# Mutating a minibinder against a WbuC family cupin

The target is a cupin fold metalloprotein of the WbuC family, from Bacteroidales: MKLIDKQLIDDVSMQAKQSDRLRMNHNFHQSLDEKCHRFLNAVEPGTKVEIHRHPTKDESFVLLRGRVKVTTYHDDGTVIKSVVLCPEEGLYGVDIPKNVWHNVECLESGSVFFECKEGPFVPHEEEGVMRLQR

The starting binder has 84 residues: MSIIERIVKTVREIFAANPFNFDKALEQTLELLEEQREELKKAGVSDERIDLAIDVLEFMGEHPGGGYNEMHVTYAIEKILKGQ

A model of the two together, with the target as the first chain:
Amino acid sequence: MKLIDKQLIDDVSMQAKQSDRLRMNHNFHQSLDEKCHRFLNAVEPGTKVEIHRHPTKDESFVLLRGRVKVTTYHDDGTVIKSVVLCPEEGLYGVDIPKNVWHNVECLESGSVFFECKEGPFVPHEEEGVMRLQR
Amino acid sequence: MSIIERIVKTVREIFAANPFNFDKALEQTLELLEEQREELKKAGVSDERIDLAIDVLEFMGEHPGGGYNEMHVTYAIEKILKGQ
Repeated sequence: MKLIDKQLIDDVSMQAKQSDRLRMNHNFHQSLDEKCHRFLNAVEPGTKVEIHRHPTKDESFVLLRGRVKVTTYHDDGTVIKSVVLCPEEGLYGVDIPKNVWHNVECLESGSVFFECKEGPFVPHEEEGVMRLQR
Repeated sequence: MSIIERIVKTVREIFAANPFNFDKALEQTLELLEEQREELKKAGVSDERIDLAIDVLEFMGEHPGGGYNEMHVTYAIEKILKGQ
């Protein structure tokens, strides 16, 4: 049994702050071959934001601390829904079905969420990244 | 140790030397793949497989929002070069 405690959350957040990409995972799955990927995801306000979708994978995440903005989009890039998650305000998480265009923007330093996503990882599987035409 | 296994081991060393700079580690990994292209081909790995591995890794470099790390990079290299 491994605890998700303050020490673990603090450690992964500090690694994200040191990272060039301003993000860090702590994986509980030991292989990308696993069918159930579970991990902590630490993000920072400077972390890059992209609208993307997963053609074959459902995902859910719960914000353990901090503040993030989650937005879902139509295929044309217009907003379907936007929410700000903050556990202190009683807004904890989202469930995002496969093929839904979405992004996550970190609004507060030290934000960490627990994410569950289908596996295995498929390196050649086409993941969508939206290009906004103007 | 097969050439693919040696490459994966070297990639782990590259990421261990760059624990907080994914882009630098990825650039060095891409250079390693090109440096090893002829030895990979001698071991039966086609140019097409090598190019595919490079393309997947370049996608990881171009999309920092994807949350990629060393585990994704080594997994992709191993699976693609082995034809899996």

The site is made mostly of loops and strands. On one side, the target offers a charged cluster of Asp20, Arg21, Arg23, Lys48 and Glu50. On the other, its Leu32, Phe121 and Pro123 form a nonpolar patch. The binder meets the site with its second, third and fourth helices and the loops beside them.

All structures here are computed, and each change in binding is a model's prediction, not a measurement. Each trial mutates the template, the best binder so far, and is compared with it.

## Trial 1: Gly67→Ser

Gly67→Ser is predicted to be harmless. This loop glycine only grazes the target's Arg23 and Asn25, whereas serine rests against Arg23 and hydrogen bonds to it. The extra bond brings no evident benefit, and the template keeps glycine.

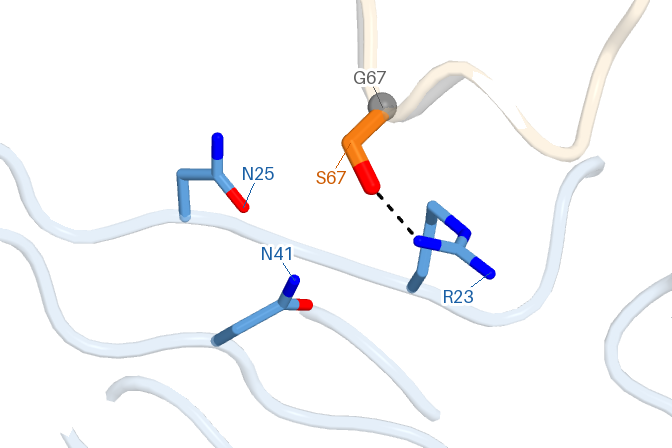
Gly67→Ser near the target's Arg23, Asn25 and Asn41, with the old residue in gray, the new one in orange and the target in blue. Only one of the repeated predictions is pictured each time, with dashes for its possible hydrogen bonds; the text follows the consensus of the predictions, so the two can differ.

## Trial 2: Pro64→Asp and Gly65→Ala

Together, Pro64→Asp and Gly65→Ala give a predicted gain. In the same loop, proline lay against the target's Arg21 and Lys48, while aspartate forms salt bridges with Arg21 and Arg23. Alanine trades glycine's backbone hydrogen bonds to the target's Arg23 and Glu50 for contact with its His52. An acid suits two arginines, but the mutations came together, so neither can take the credit. Both enter the template.

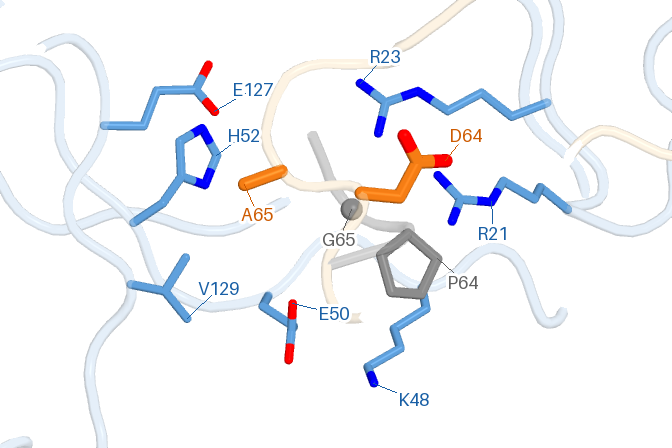
Pro64→Asp and Gly65→Ala with target residues including Arg21, Arg23, Glu50 and His52.

## Trial 3: Asp64→His and His72→Val

Combining Asp64→His with His72→Val is predicted to be harmless. Histidine gives up both salt bridges but touches the target's Arg21 and Lys48, and the loop gains backbone hydrogen bonds that may compensate. On the fourth helix, valine meets the target's Leu32 and Phe121 just as His72 did. Neither mutation is kept.

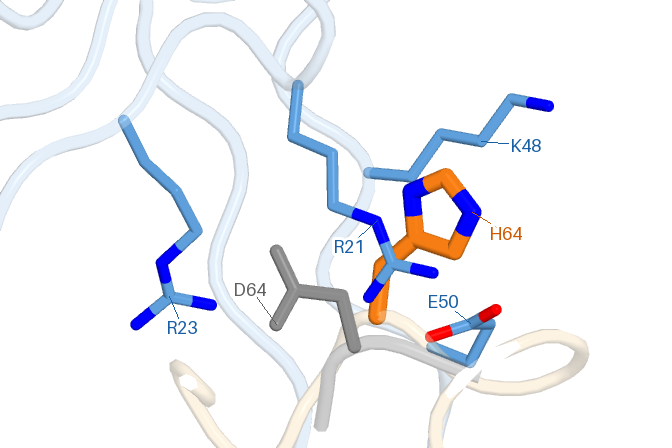
Asp64→His beside the target's Arg21, Arg23, Lys48 and Glu50.

## Trial 4: Lys79→His

Lys79→His yields no predicted gain or loss. The lysine, on the fourth helix, forms a salt bridge with the target's Asp33, which the shorter histidine hardly reaches. That charge pair seems dispensable, though lysine stays.

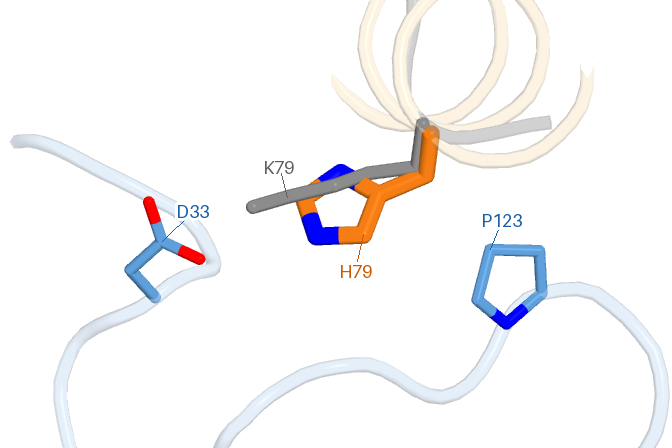
Lys79→His with the target's Asp33 and Pro123.

## Trial 5: Tyr68→Trp

The loop mutation Tyr68→Trp is computed to be neutral. Tryptophan loses tyrosine's hydrogen bond to the target's Glu127 but still lies against its Phe121, suggesting that either aromatic side chain will serve. The template is unchanged.

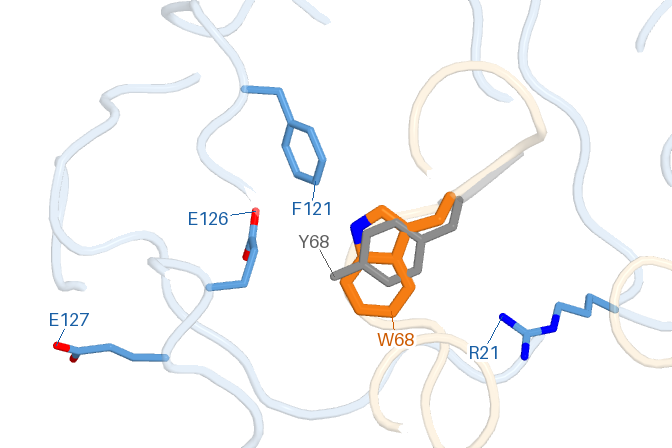
Tyr68→Trp near the target's Arg21, Phe121, Glu126 and Glu127.

## Trial 6: Met71→Asn and Tyr75→Ile

Met71→Asn with Tyr75→Ile is predicted to be harmful. Both sit on the fourth helix. Asparagine still touches the target's Leu32, but is more polar than methionine. Tyrosine spanned the target's Leu32, Asp33, Phe121 and Pro123 and hydrogen bonded to Asp33, whereas isoleucine reaches only Leu32 and Phe121. The binder's Tyr68 also loses its hold on Phe121.

Poorer coverage of the nonpolar patch is a likely cause, though the blame cannot be divided. Both mutations are dropped.

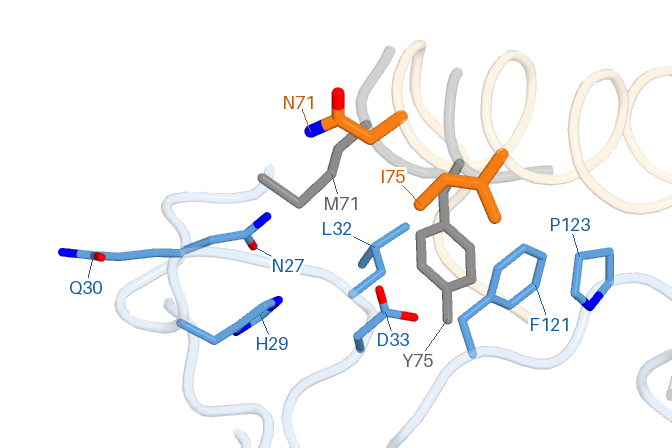
Met71→Asn and Tyr75→Ile with target residues including Leu32, Asp33, Phe121 and Pro123.

## Trial 7: Asp64→Asn

Asp64→Asn is predicted to be harmless. Asparagine has aspartate's shape without its charge, so the salt bridges vanish. It stays against the target's Arg21 and Arg23 and hydrogen bonds to the backbone of Arg21 and Lys48. Negative charge is apparently optional here when other polar contacts replace it. Aspartate remains in the template.

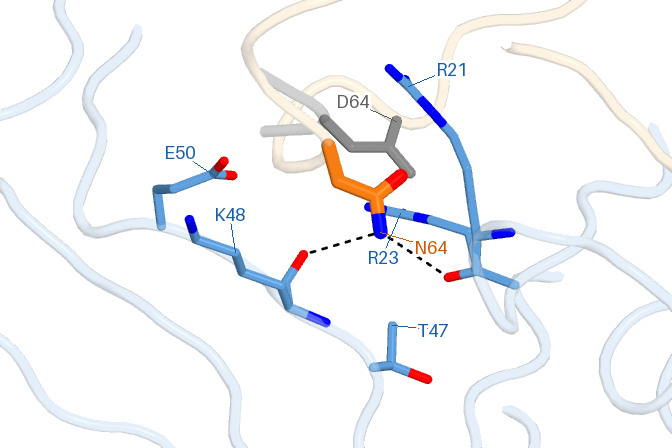
Asp64→Asn among the target's Arg21, Arg23, Thr47, Lys48 and Glu50.

## Trial 8: Glu62→Tyr

At the end of the third helix, Glu62→Tyr is computed to be neutral. Glutamate only brushes the target's Lys48 and Glu50, and tyrosine only Glu50. Neither side chain engages much, which probably explains the indifference. Glutamate stays.

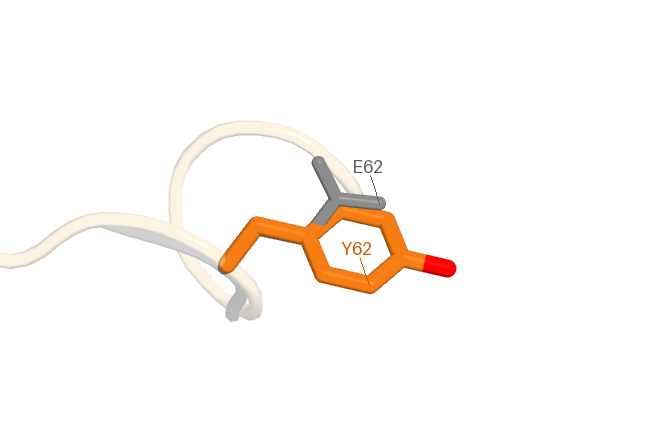
Glu62→Tyr, with no target residue close enough to be drawn.

## Trial 9: Asp23→Lys

Reversing a charge with Asp23→Lys brings neither a predicted gain nor a loss. On the second helix, the binder's aspartate pairs with the target's Arg21 but also sits near its negatively charged Asp20. Lysine removes both that attraction and that repulsion, which may offset each other, and keeps the backbone hydrogen bond to Asp20. It is not carried forward.

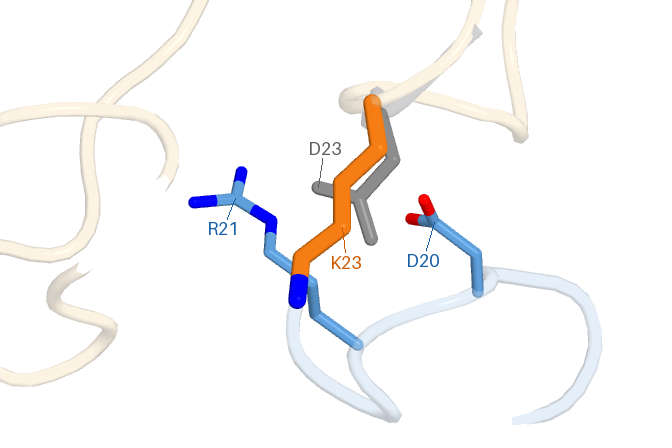
Asp23→Lys beside the target's Asp20 and Arg21.

## Trial 10: Gly67→Ser

On the template carrying Asp64 and Ala65, Gly67→Ser is predicted to be helpful. Serine preserves glycine's backbone hydrogen bond to the target's Asn25, and its hydroxyl now bonds to the target's Asn41. In trial 1 its partner was Arg23, so the neighboring mutations may have positioned the loop to make better use of it. Ser67 joins the template.

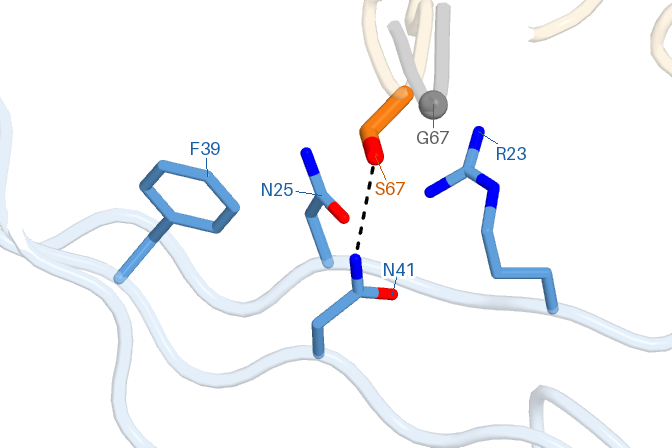
Gly67→Ser with the target's Arg23, Asn25, Phe39 and Asn41.

## Trial 11: Asp23→Ser

Asp23→Ser is predicted to be harmless. Serine exchanges the salt bridge with the target's Arg21 for a side-chain hydrogen bond to its Asp20. Acidic, basic and neutral residues all keep the backbone bond to Asp20, which may matter more than the side chain. The template retains aspartate.

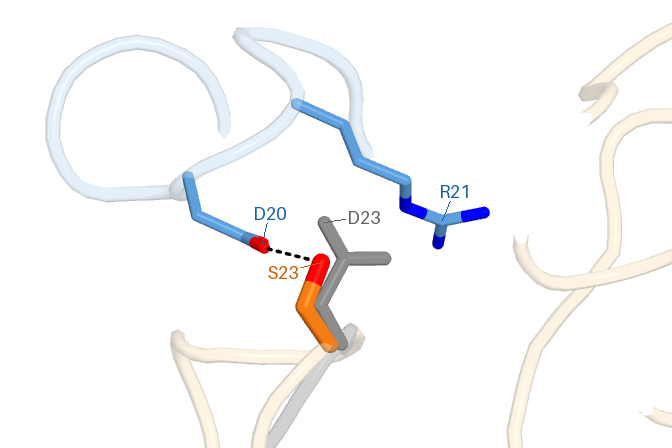
Asp23→Ser next to the target's Asp20 and Arg21.

## Trial 12: Val56→Ala

Trimming the third helix with Val56→Ala is computed to be neutral. Valine rests on the target's Pro123, and alanine is almost out of reach. This small nonpolar contact appears to contribute little, and the template stays as it is.

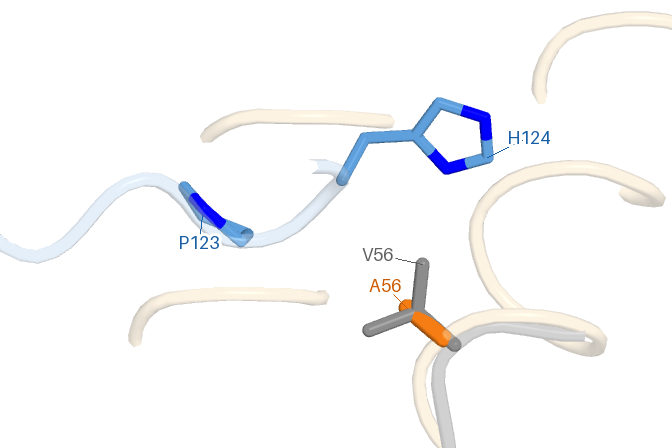
Val56→Ala near the target's Pro123 and His124.

## Trial 13: Phe22→Leu and Asp64→Glu

A large predicted loss follows from Phe22→Leu with Asp64→Glu. At the start of the second helix, leucine keeps phenylalanine's contact with the target's Arg21 and its backbone bond to Asp20, but has no flat ring to lay against the arginine. Glutamate, one carbon longer than aspartate, loses both salt bridges and touches the target's Lys48 in place of Arg23. Either change could be responsible, and both are discarded.

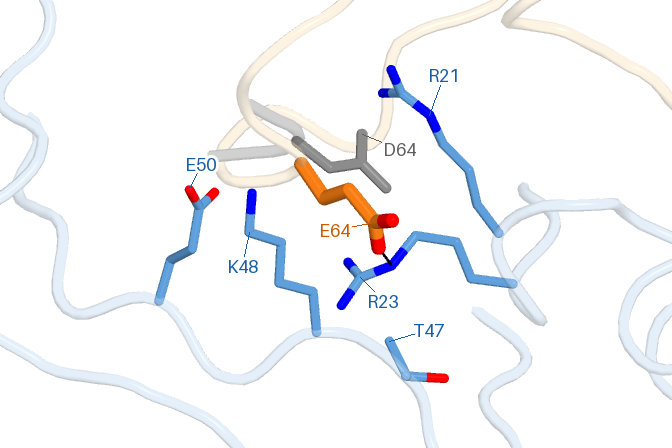
Asp64→Glu among the target's Arg21, Arg23, Thr47, Lys48 and Glu50.

## Trial 14: Asn69→Asp

Asn69→Asp is computed to be favorable. The loop asparagine makes only glancing contact with the target's Asn25 and Asn27, while aspartate hydrogen bonds to both. A carboxylate is a strong acceptor for their amide hydrogens, which plausibly explains the result. The binder's Ala65 and Ser67 also gain backbone bonds, and Asp69 is carried forward.

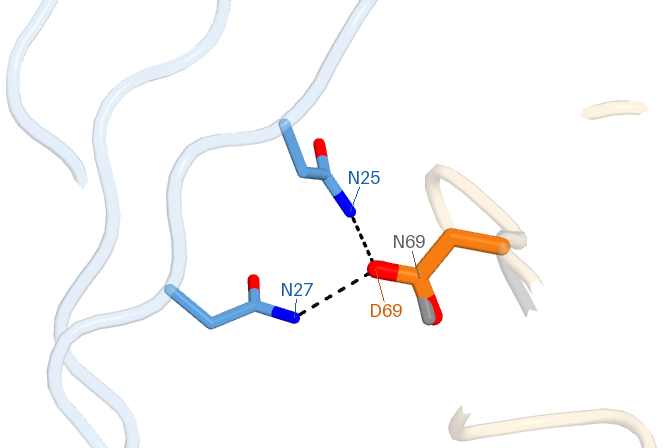
Asn69→Asp with the target's Asn25 and Asn27.

## Trial 15: Tyr68→Ser

Tyr68→Ser is predicted to be harmful. Serine keeps the backbone bond to the target's Arg23, but loses contact with its Phe121 and Glu127, including the hydrogen bond to the latter. Tryptophan also lacked that hydrogen bond and was tolerated, so the missing aromatic bulk is the likelier cause. Tyrosine stays.

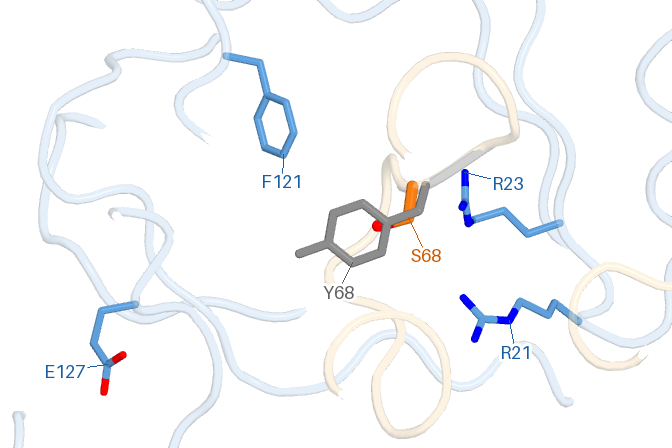
Tyr68→Ser near the target's Arg21, Arg23, Phe121 and Glu127.

## Trial 16: Met60→Glu

On the third helix, Met60→Glu is computed to be unfavorable. Both residues make a backbone hydrogen bond to the target's Arg21, but only methionine lies against its Phe121. That contact also disappeared in trial 3 at no apparent cost, so the trouble may be placing a charge beside a nonpolar surface. The template keeps methionine.

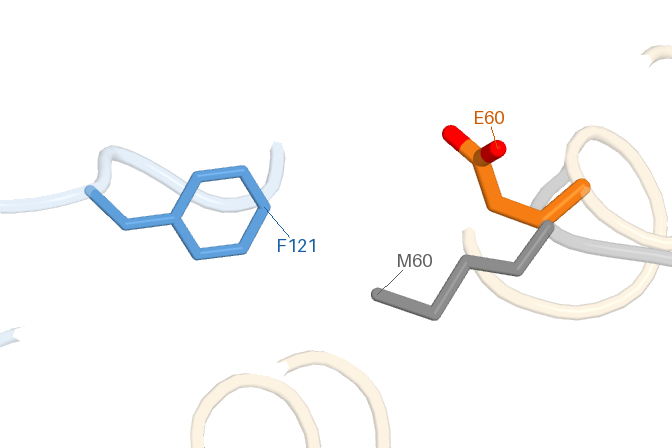
Met60→Glu beside the target's Phe121.

## Trial 17: Phe22→Gly

Phe22→Gly produces a large predicted loss. The backbone bond to the target's Asp20 survives, but the contact with its Arg21 goes, as do several contacts elsewhere. The ring may steady this arginine, which several binder residues touch, and glycine may also loosen the helix. The mutation is dropped.

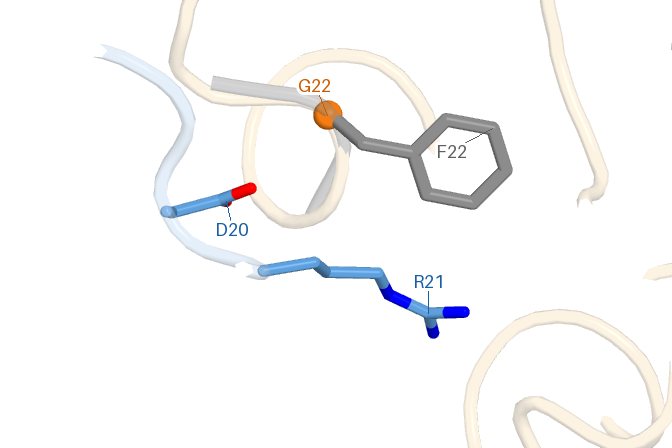
Phe22→Gly with the target's Asp20 and Arg21.

## Trial 18: Asp64→Glu

On its own, Asp64→Glu is predicted to be harmful. This time glutamate keeps both arginine salt bridges, but again lies against the target's Lys48 instead of Arg23, and the binder's Ala65 loses a backbone bond to the target's Glu50. These contacts do not fully explain the result, and size alone cannot, since histidine was tolerated. Aspartate stays.

The loss is smaller than in trial 13, hinting that Phe22→Leu added to the harm there, although the templates differ.

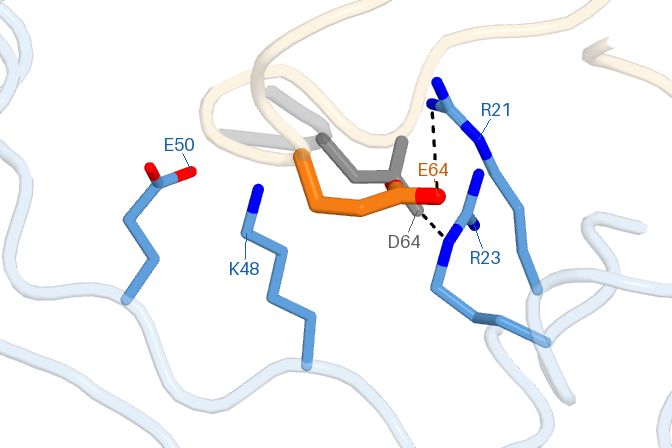
Asp64→Glu beside the target's Arg21, Arg23, Lys48 and Glu50.

## The resulting design

The best design is the template from trial 14, carrying Pro64→Asp, Gly65→Ala, Gly67→Ser and Asn69→Asp, all in one loop. It shows a large predicted gain over the start, and its interface is modelled with confidence.

Its sequence is: MSIIERIVKTVREIFAANPFNFDKALEQTLELLEEQREELKKAGVSDERIDLAIDVLEFMGEHDAGSYDEMHVTYAIEKILKGQ

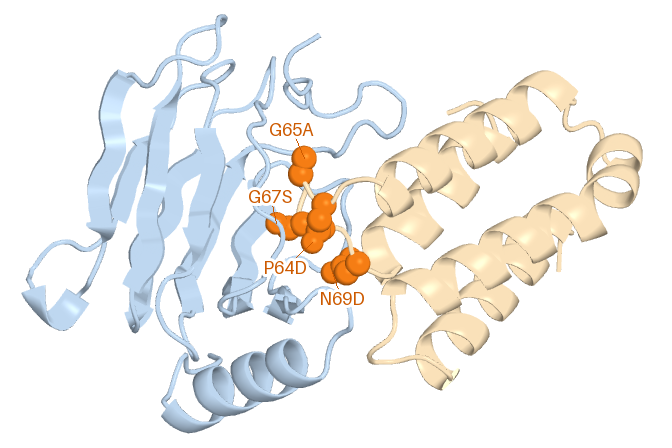
The whole final complex, with the target in pale blue, the binder in pale orange and the side chains that differ from the start as orange spheres.

## What this target wants

The predictions favor short polar side chains in the binder loop facing the target's strands. Ser67 reaches the target's Asn41, and Asp69 accepts hydrogen bonds from its Asn25 and Asn27. Next to Ala65, either aspartate or asparagine suits position 64, against the target's Arg21 and Arg23. Glutamate is best avoided there, despite its matching charge.

Around that loop, the predictions favor keeping large aromatic and nonpolar residues. Phe22 lies against the target's Arg21, and both variants that replace it bring large predicted losses. Position 68 wants an aromatic side chain and position 60 a nonpolar one, both beside the target's Phe121, so avoid serine at the first and glutamate at the second. Met71 and Tyr75, tested only as a pair, are best left covering the patch around the target's Leu32.

Binder positions 23, 56, 62 and 79 tolerate the substitutions tried, even where a salt bridge is lost. Complementary charge alone is a poor guide on this target, where the predictions favor well-placed hydrogen bonds backed by aromatic and nonpolar packing.